# Side-chain edits in a helical minibinder for a YpiF family protein

The starting design is a 64-residue minibinder that lays two helices, joined by a loop, against a YpiF family protein from Pallidibacillus.

Target sequence: MKWNARDATVFFNEKEYIDTVCIPLVPIAFEGDGKTAANESEFIDLVTRAIEKQFKGRILLLPPFIYFRSSEEELSRLFDYWENYIENGYFKHIIFITSNPFWQKVINGNYKVIWLPSIPLEHLDESTKLRVINNQAEQVIDHIIHHWQEVERRNNLQKK

Starting design: MTLEEKFKRTLKEIKEDFEQYIEREIKEFNMTPEERKQFLKNQSEAYKFVLAIEFEKYLKEVKQ

In silico complex, binder last:
Amino acid sequence: MKWNARDATVFFNEKEYIDTVCIPLVPIAFEGDGKTAANESEFIDLVTRAIEKQFKGRILLLPPFIYFRSSEEELSRLFDYWENYIENGYFKHIIFITSNPFWQKVINGNYKVIWLPSIPLEHLDESTKLRVINNQAEQVIDHIIHHWQEVERRNNLQKK
Amino acid sequence: MTLEEKFKRTLKEIKEDFEQYIEREIKEFNMTPEERKQFLKNQSEAYKFVLAIEFEKYLKEVKQ
């Protein structure tokens, strides 16, 4: 399920079935190595679109949360701001997907952060790029399934 | 340019891209030893996967 007008109507009618939100974190940089930031943004966008396609009945994929490449301290303040709006009680699982390992250190609390290192895309033709992206998406899909299973195991232990 | 020459050029560009990307990312992110190990493993696996695809495509073109 995506964040668009048609899917939003379905989402607000069927909230109990969509228990997971997936939040891509994508960088912009105009100074320094902006080309690498553009590559990471493309990589994460393509991978998260492939993941949504796999899990349409359970996952809401948000538009990317955009950040400028910066220090862990700056990213921490940005996350504090975002957290005010994403902790709303609708979702059992909140999953961030990023190529920047700083987010693993910055994001605290009851969230899942999946770090997927990006790969260079510039010289891959479209057919090769699609196959590579699908291969990378399989790794993230496995992490999401494992996360769901781990939370279910934990909940069953708490029932006892 | 021959099919073989185009293939070799493509492989060279891809190799250089991965090498430069690895160097930049290690510098950029101040990775822990465990993060660096996981990163390099991911890059190696991705690079091998890309090479296998390009070799498959080359063999198809040669057969035509």

Both helices meet the target segment from Trp115 to Asp125. The first also reaches target Asp33, Arg69 and the patch from Asn100 to Phe102, while the second continues along the target helix bearing Thr128, Arg131 and Gln136. All structures and outcomes described here come from prediction, and no binding was measured. Each design below is made from the running best and compared with it.

1. Carrying F18V, F29Q and F39L, the complex is predicted to be far less stable than the running best. On the binder's first helix, Val18 keeps target Pro120 but loses Ile119, and Gln29 retains only Pro101 of the target's Asn100–Phe102 patch. On the second, Leu39 still meets target Trp115 and Pro117. Removing three aromatic rings probably thins the packing, although their separate costs are unknown.

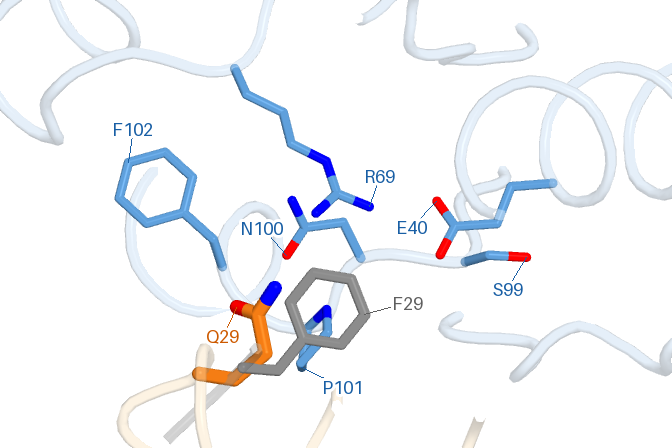
F29Q beside target Asn100, Pro101 and Phe102, with the old side chain in gray, the new one in orange and target residues in blue. These views use one predicted model apiece and draw its polar contacts as dashes; the text goes by what most predictions agree on, which may be fewer bonds.

2. With E13A and E54T, the binder is expected to bind about as well as before. Ala13 rests against target His123, as the glutamate did. Thr54 gives up a hydrogen bond to target Thr128 but also removes a negative charge near target Asp125, so the two effects may cancel.

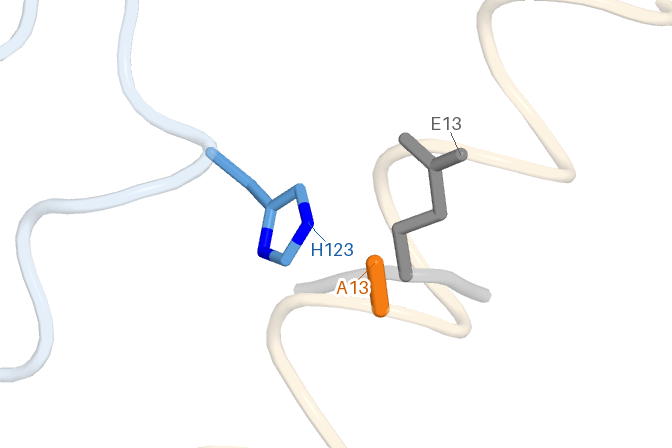
E13A beside target His123.

3. The design with F29D and F39R is computed to bind more weakly than the running best. Binder Asp29 makes no lasting contact, abandoning the target patch that phenylalanine covered. Arg39 stays against target Trp115 and Pro117 and adds a hydrogen bond to the Ser99 backbone. That bond seems a poor exchange for placing charges where two nonpolar rings lay.

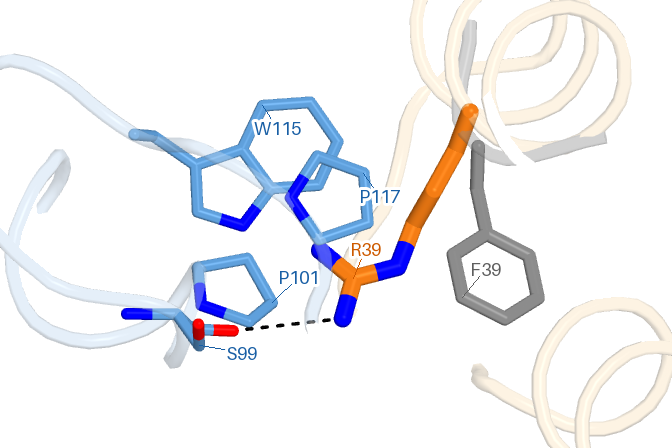
F39R among target Ser99, Pro101, Trp115 and Pro117.

4. Together, R24K, V50A and K57Q make the binder hold the target less tightly in the prediction. Lys24 loses the arginine's salt bridge to target Asp33, and Ala50 only grazes target Leu124, on which valine rested. Gln57 forms neither the salt bridge to target Asp125 nor the hydrogen bond to Thr128. Shorter reach at all three sites and lost charge at position 57 are plausible causes.

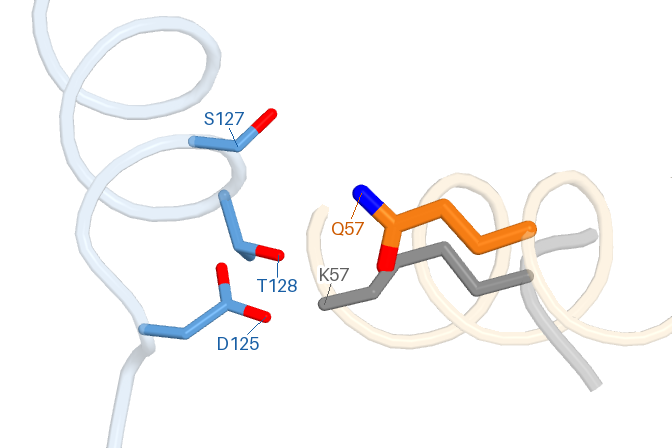
K57Q near target Asp125, Ser127 and Thr128.

5. The E35D and I53Y variant looks like a step backward in predicted binding. Binder Asp35 keeps target Trp115 but loses the salt bridge to Lys105. Tyr53 adds target Ser127 to the isoleucine's contacts with Thr128 and Arg131. Meanwhile, binder Val50 shifts from target Leu124 to Val132, and binder Glu56 loses its salt bridge to Arg131, suggesting that the bulky ring disturbs its neighbours.

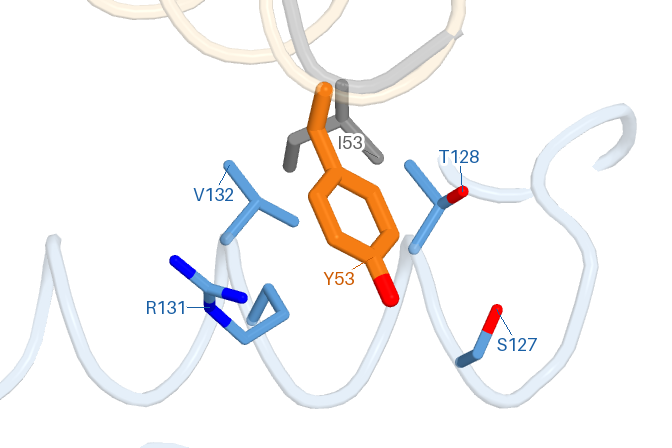
I53Y against target Ser127, Thr128 and Arg131.

6. When E35Y, V50L and I53Q are made, predicted binding falls sharply. The model cannot place this binder reliably, so there are no new contacts to explain the result. The edits alter three second-helix residues that had met target Lys105 and Trp115, Leu124, and Thr128 and Arg131, respectively. Crowding or added polarity could contribute, but this is conjecture.

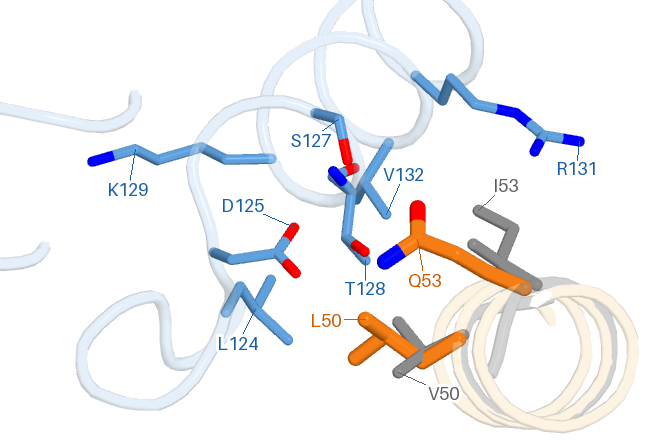
I53Q and V50L, laid onto the earlier design's pose, near target Leu124, Thr128, Arg131 and Val132.

7. Carrying E35Q and F49Y, the modelled complex appears about as stable as the running best. Binder Gln35 stays on target Trp115 and trades the Lys105 salt bridge for a hydrogen bond to Gln104. Tyr49 keeps target Val132 and Asn135 while losing Arg131. Both edits roughly preserve side-chain shape, which may explain the tolerance.

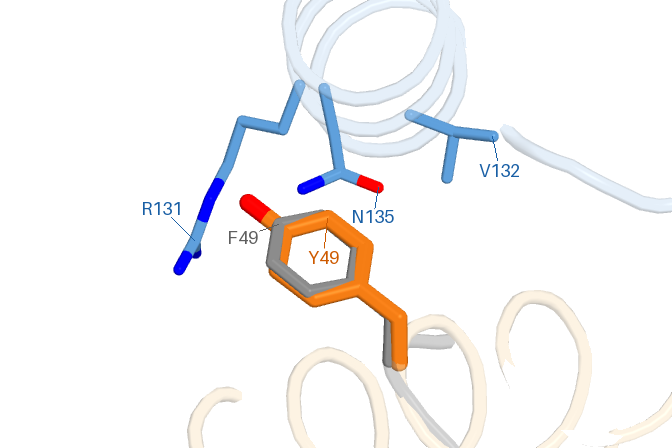
F49Y beside target Arg131, Val132 and Asn135.

8. As for Y21H and N42H, the binder is predicted to bind better, and this design becomes the running best. Like the tyrosine, His21 hydrogen-bonds to target Ser118 and lies against Pro120. It leaves target Thr36 but gains Ile119 and a bond to the Ser118 backbone. His42 preserves the asparagine's contact with target Pro117 and its bond to Gln136. The compact polar ring at position 21 may suit this stretch better, though the two edits are not separated.

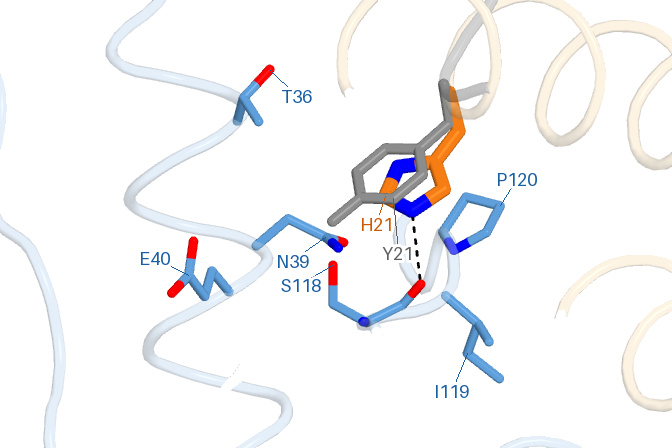
Y21H beside target Thr36, Ser118, Ile119 and Pro120.

9. The design with A46E, V50F and K57N has weaker computed binding than the running best. Where alanine made only glancing contact, Glu46 hydrogen-bonds to target Gln136 and Gln139, and Phe50 extends beyond target Leu124 to Ile119 and Val132. Asn57, however, loses the target Asp125 salt bridge and the Thr128 hydrogen bond, and binder Glu54 also loses its bond to Thr128. These losses, perhaps with crowding by Phe50, appear to outweigh the added contacts.

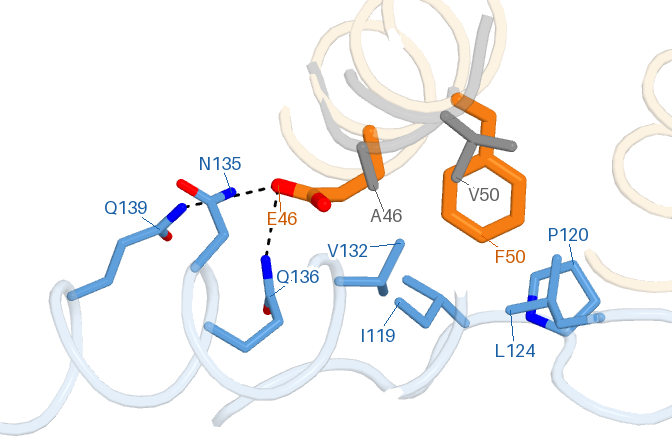
V50F and A46E among target Ile119, Leu124, Val132, Gln136 and Gln139.

10. In the model, D17S, F29Y and P33G make the binder grip the target more tightly, and they join both histidines in the running best. Tyr29 retains the phenylalanine's packing on target Asn100, Pro101 and Phe102 and adds hydrogen bonds to Glu40 and Arg69. Ser17 keeps target Pro120 but releases His123, and binder loop position 33 has no lasting target contact before or after. A hydroxyl that reaches polar neighbours while the ring stays packed is an attractive explanation, but the gain belongs to the three edits jointly.

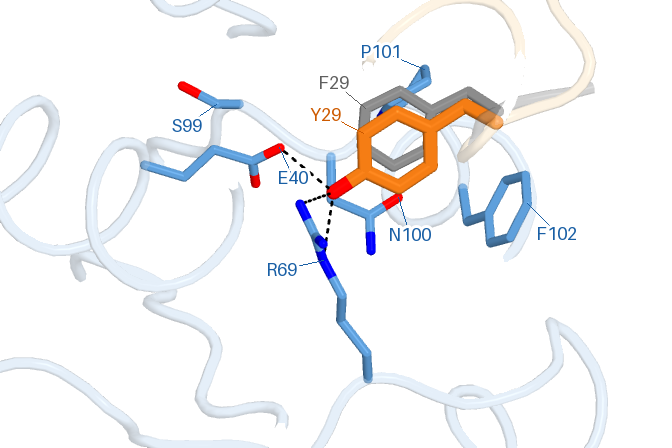
F29Y among target Glu40, Arg69, Asn100, Pro101 and Phe102.

11. The E25Q and E28Q variant looks essentially unchanged in predicted affinity. Both first-helix glutamates lose their salt bridges to target Arg69. In return, Gln28 hydrogen-bonds to that arginine, and Gln25 bonds to target Glu40, formerly a nearby like charge. Relief of repulsion may offset the lost attraction.

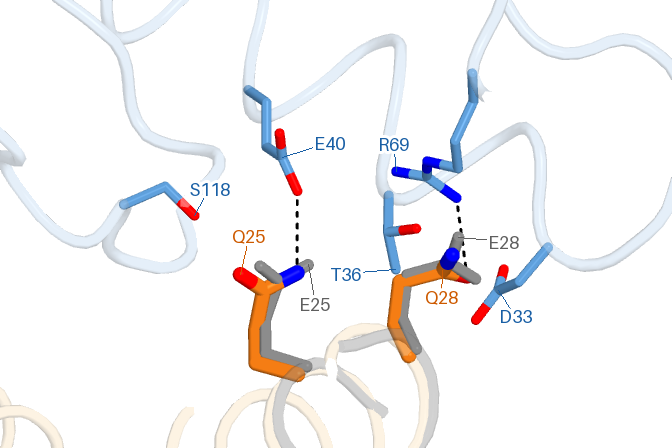
E25Q and E28Q near target Glu40 and Arg69.

12. If E4K, E35L and F39Y are introduced, predicted binding stays about level. Binder position 4 remains without a steady partner. Leu35 keeps target Pro101 and Trp115 without the Lys105 salt bridge, and Tyr39 lies on target Trp115 and Pro117 as phenylalanine did. Preserved packing seems sufficient here.

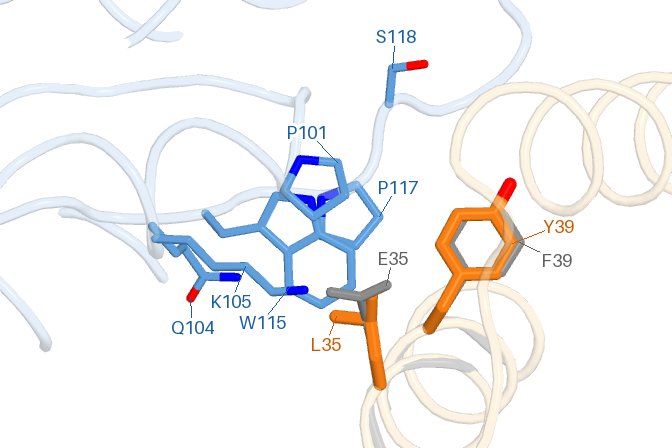
E35L and F39Y beside target Pro101, Lys105, Trp115 and Pro117.

13. Carrying E35L and K57R, the complex is computed to be about as stable as the running best. Binder Leu35 again keeps its packing and forgoes the salt bridge. Arg57 reproduces the lysine's pairing with target Asp125 and its hydrogen bonds to Ser127 and Thr128. Set against the glutamine and asparagine designs, this suggests that the site favors a long, positive side chain.

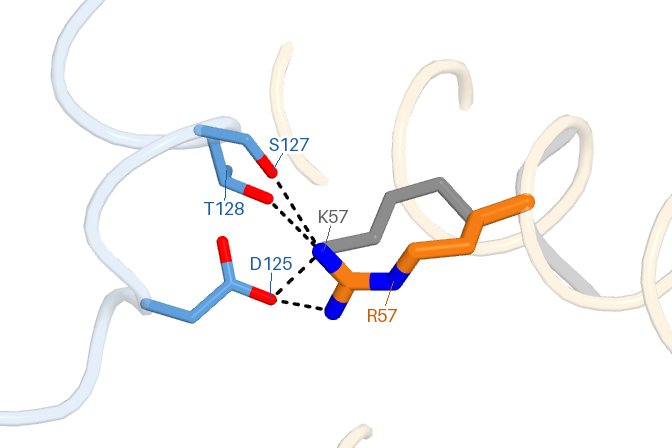
K57R beside target Asp125, Ser127 and Thr128.

14. With E25L and F49Y, expected binding is much as before. Leu25 settles against target Thr36, shedding both the attraction to Arg69 and the repulsion from Glu40, which may have been roughly balanced. Tyr49 keeps the phenylalanine's contacts with target Val132 and Asn135.

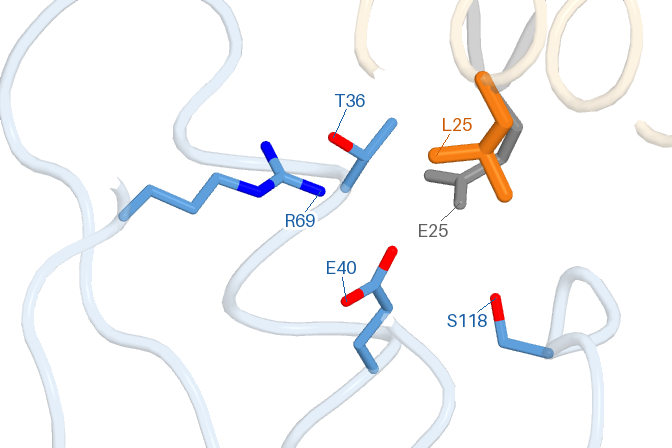
E25L near target Thr36, Glu40 and Arg69.

15. The design with I14F, S17L and F18E is predicted to bind about as strongly as the running best. Phe14 moves from target Leu124 to His123, and Leu17 from target Pro120 to His123. Glu18 only brushes target Pro120, where phenylalanine packed on both it and Ile119. The new His123 contacts may compensate, but the result cautions against blaming position 18 for the loss in design 1.

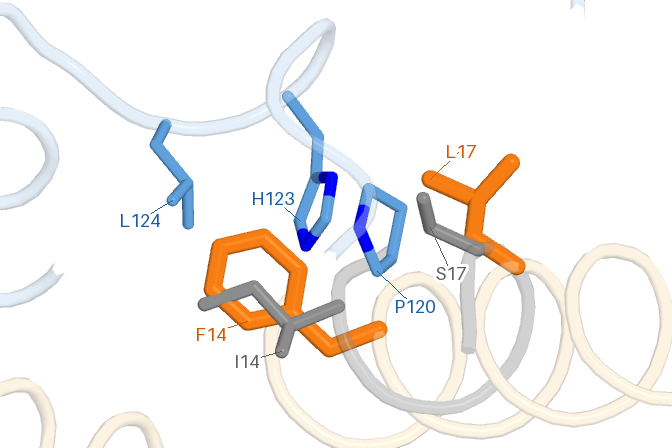
I14F and S17L near target Pro120, His123 and Leu124.

16. Together, E35Q and V50I leave the modelled grip on the target about the same. Binder Gln35 retains target Pro101 and Trp115, again without the salt bridge. Ile50 keeps target Leu124 and adds Val132. Isoleucine shares valine's branching near the backbone, which may help it fit.

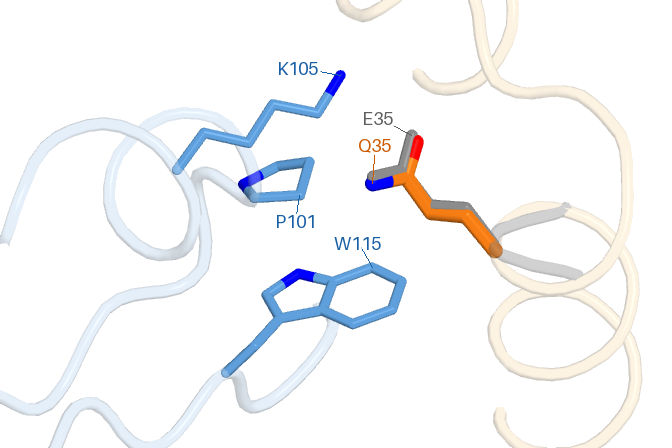
E35Q beside target Pro101, Lys105 and Trp115.

17. The I14L, E25L and A46G variant makes little difference to predicted binding. Leu14 has looser contact with target Leu124 than isoleucine had, and Leu25 again exchanges its charged neighbours for target Thr36. Gly46, like the alanine, scarcely meets target Ile119. These binder positions appear to bear little of the load.

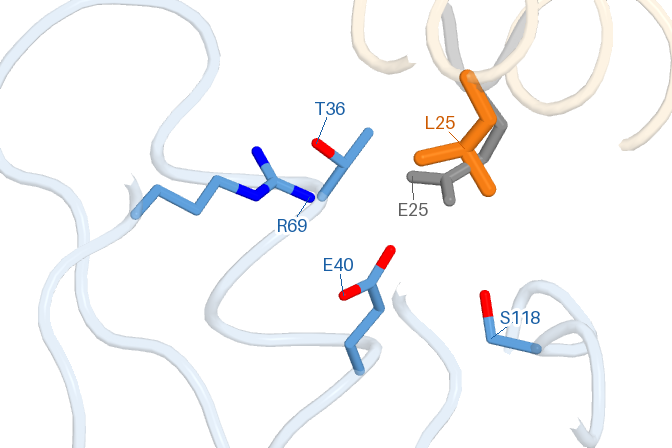
E25L near target Thr36, Glu40, Arg69 and Ser118.

The best design overall is design 10, which carries D17S, Y21H, F29Y, P33G and N42H. It is predicted to bind far better than the starting design, and its interface is modelled with confidence.

Final design: MTLEEKFKRTLKEIKESFEQHIEREIKEYNMTGEERKQFLKHQSEAYKFVLAIEFEKYLKEVKQ

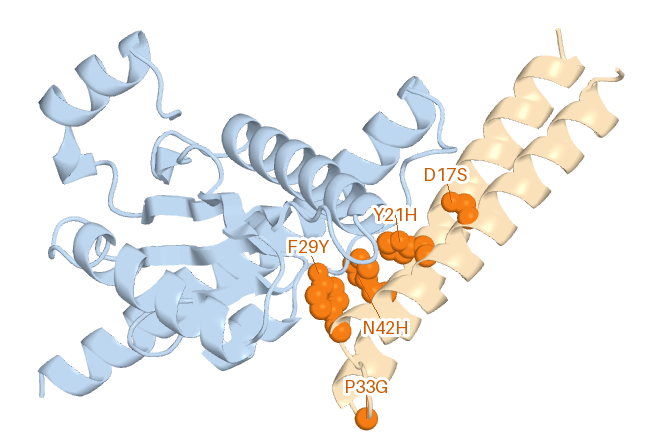
The final complex, with the target in pale blue, the binder in pale orange and side chains that differ from the start as orange spheres.

Because every design combines edits, preferences at single positions remain inferences. The predictions favor aromatic rings at binder position 29, over target Asn100–Phe102, and position 39, over target Trp115 and Pro117. Tyrosine at 29 can also bond to target Glu40 and Arg69. They favor histidines at 21 and 42, which combine packing with hydrogen bonds along target Pro117–Pro120 and to Gln136. Further along the second helix, they favor valine or isoleucine at 50 against target Leu124, isoleucine at 53 against target Thr128 and Arg131, and lysine or arginine at 57 facing target Asp125.

Binder positions 14, 25 and 49 appear tolerant, and position 35 accepts glutamine or leucine without its salt bridge. The predictions discourage losing the ring at 29 or 39, large changes in size or polarity at 50 and 53, and a shorter neutral residue at 57. Added contacts elsewhere do not appear to make up for such changes.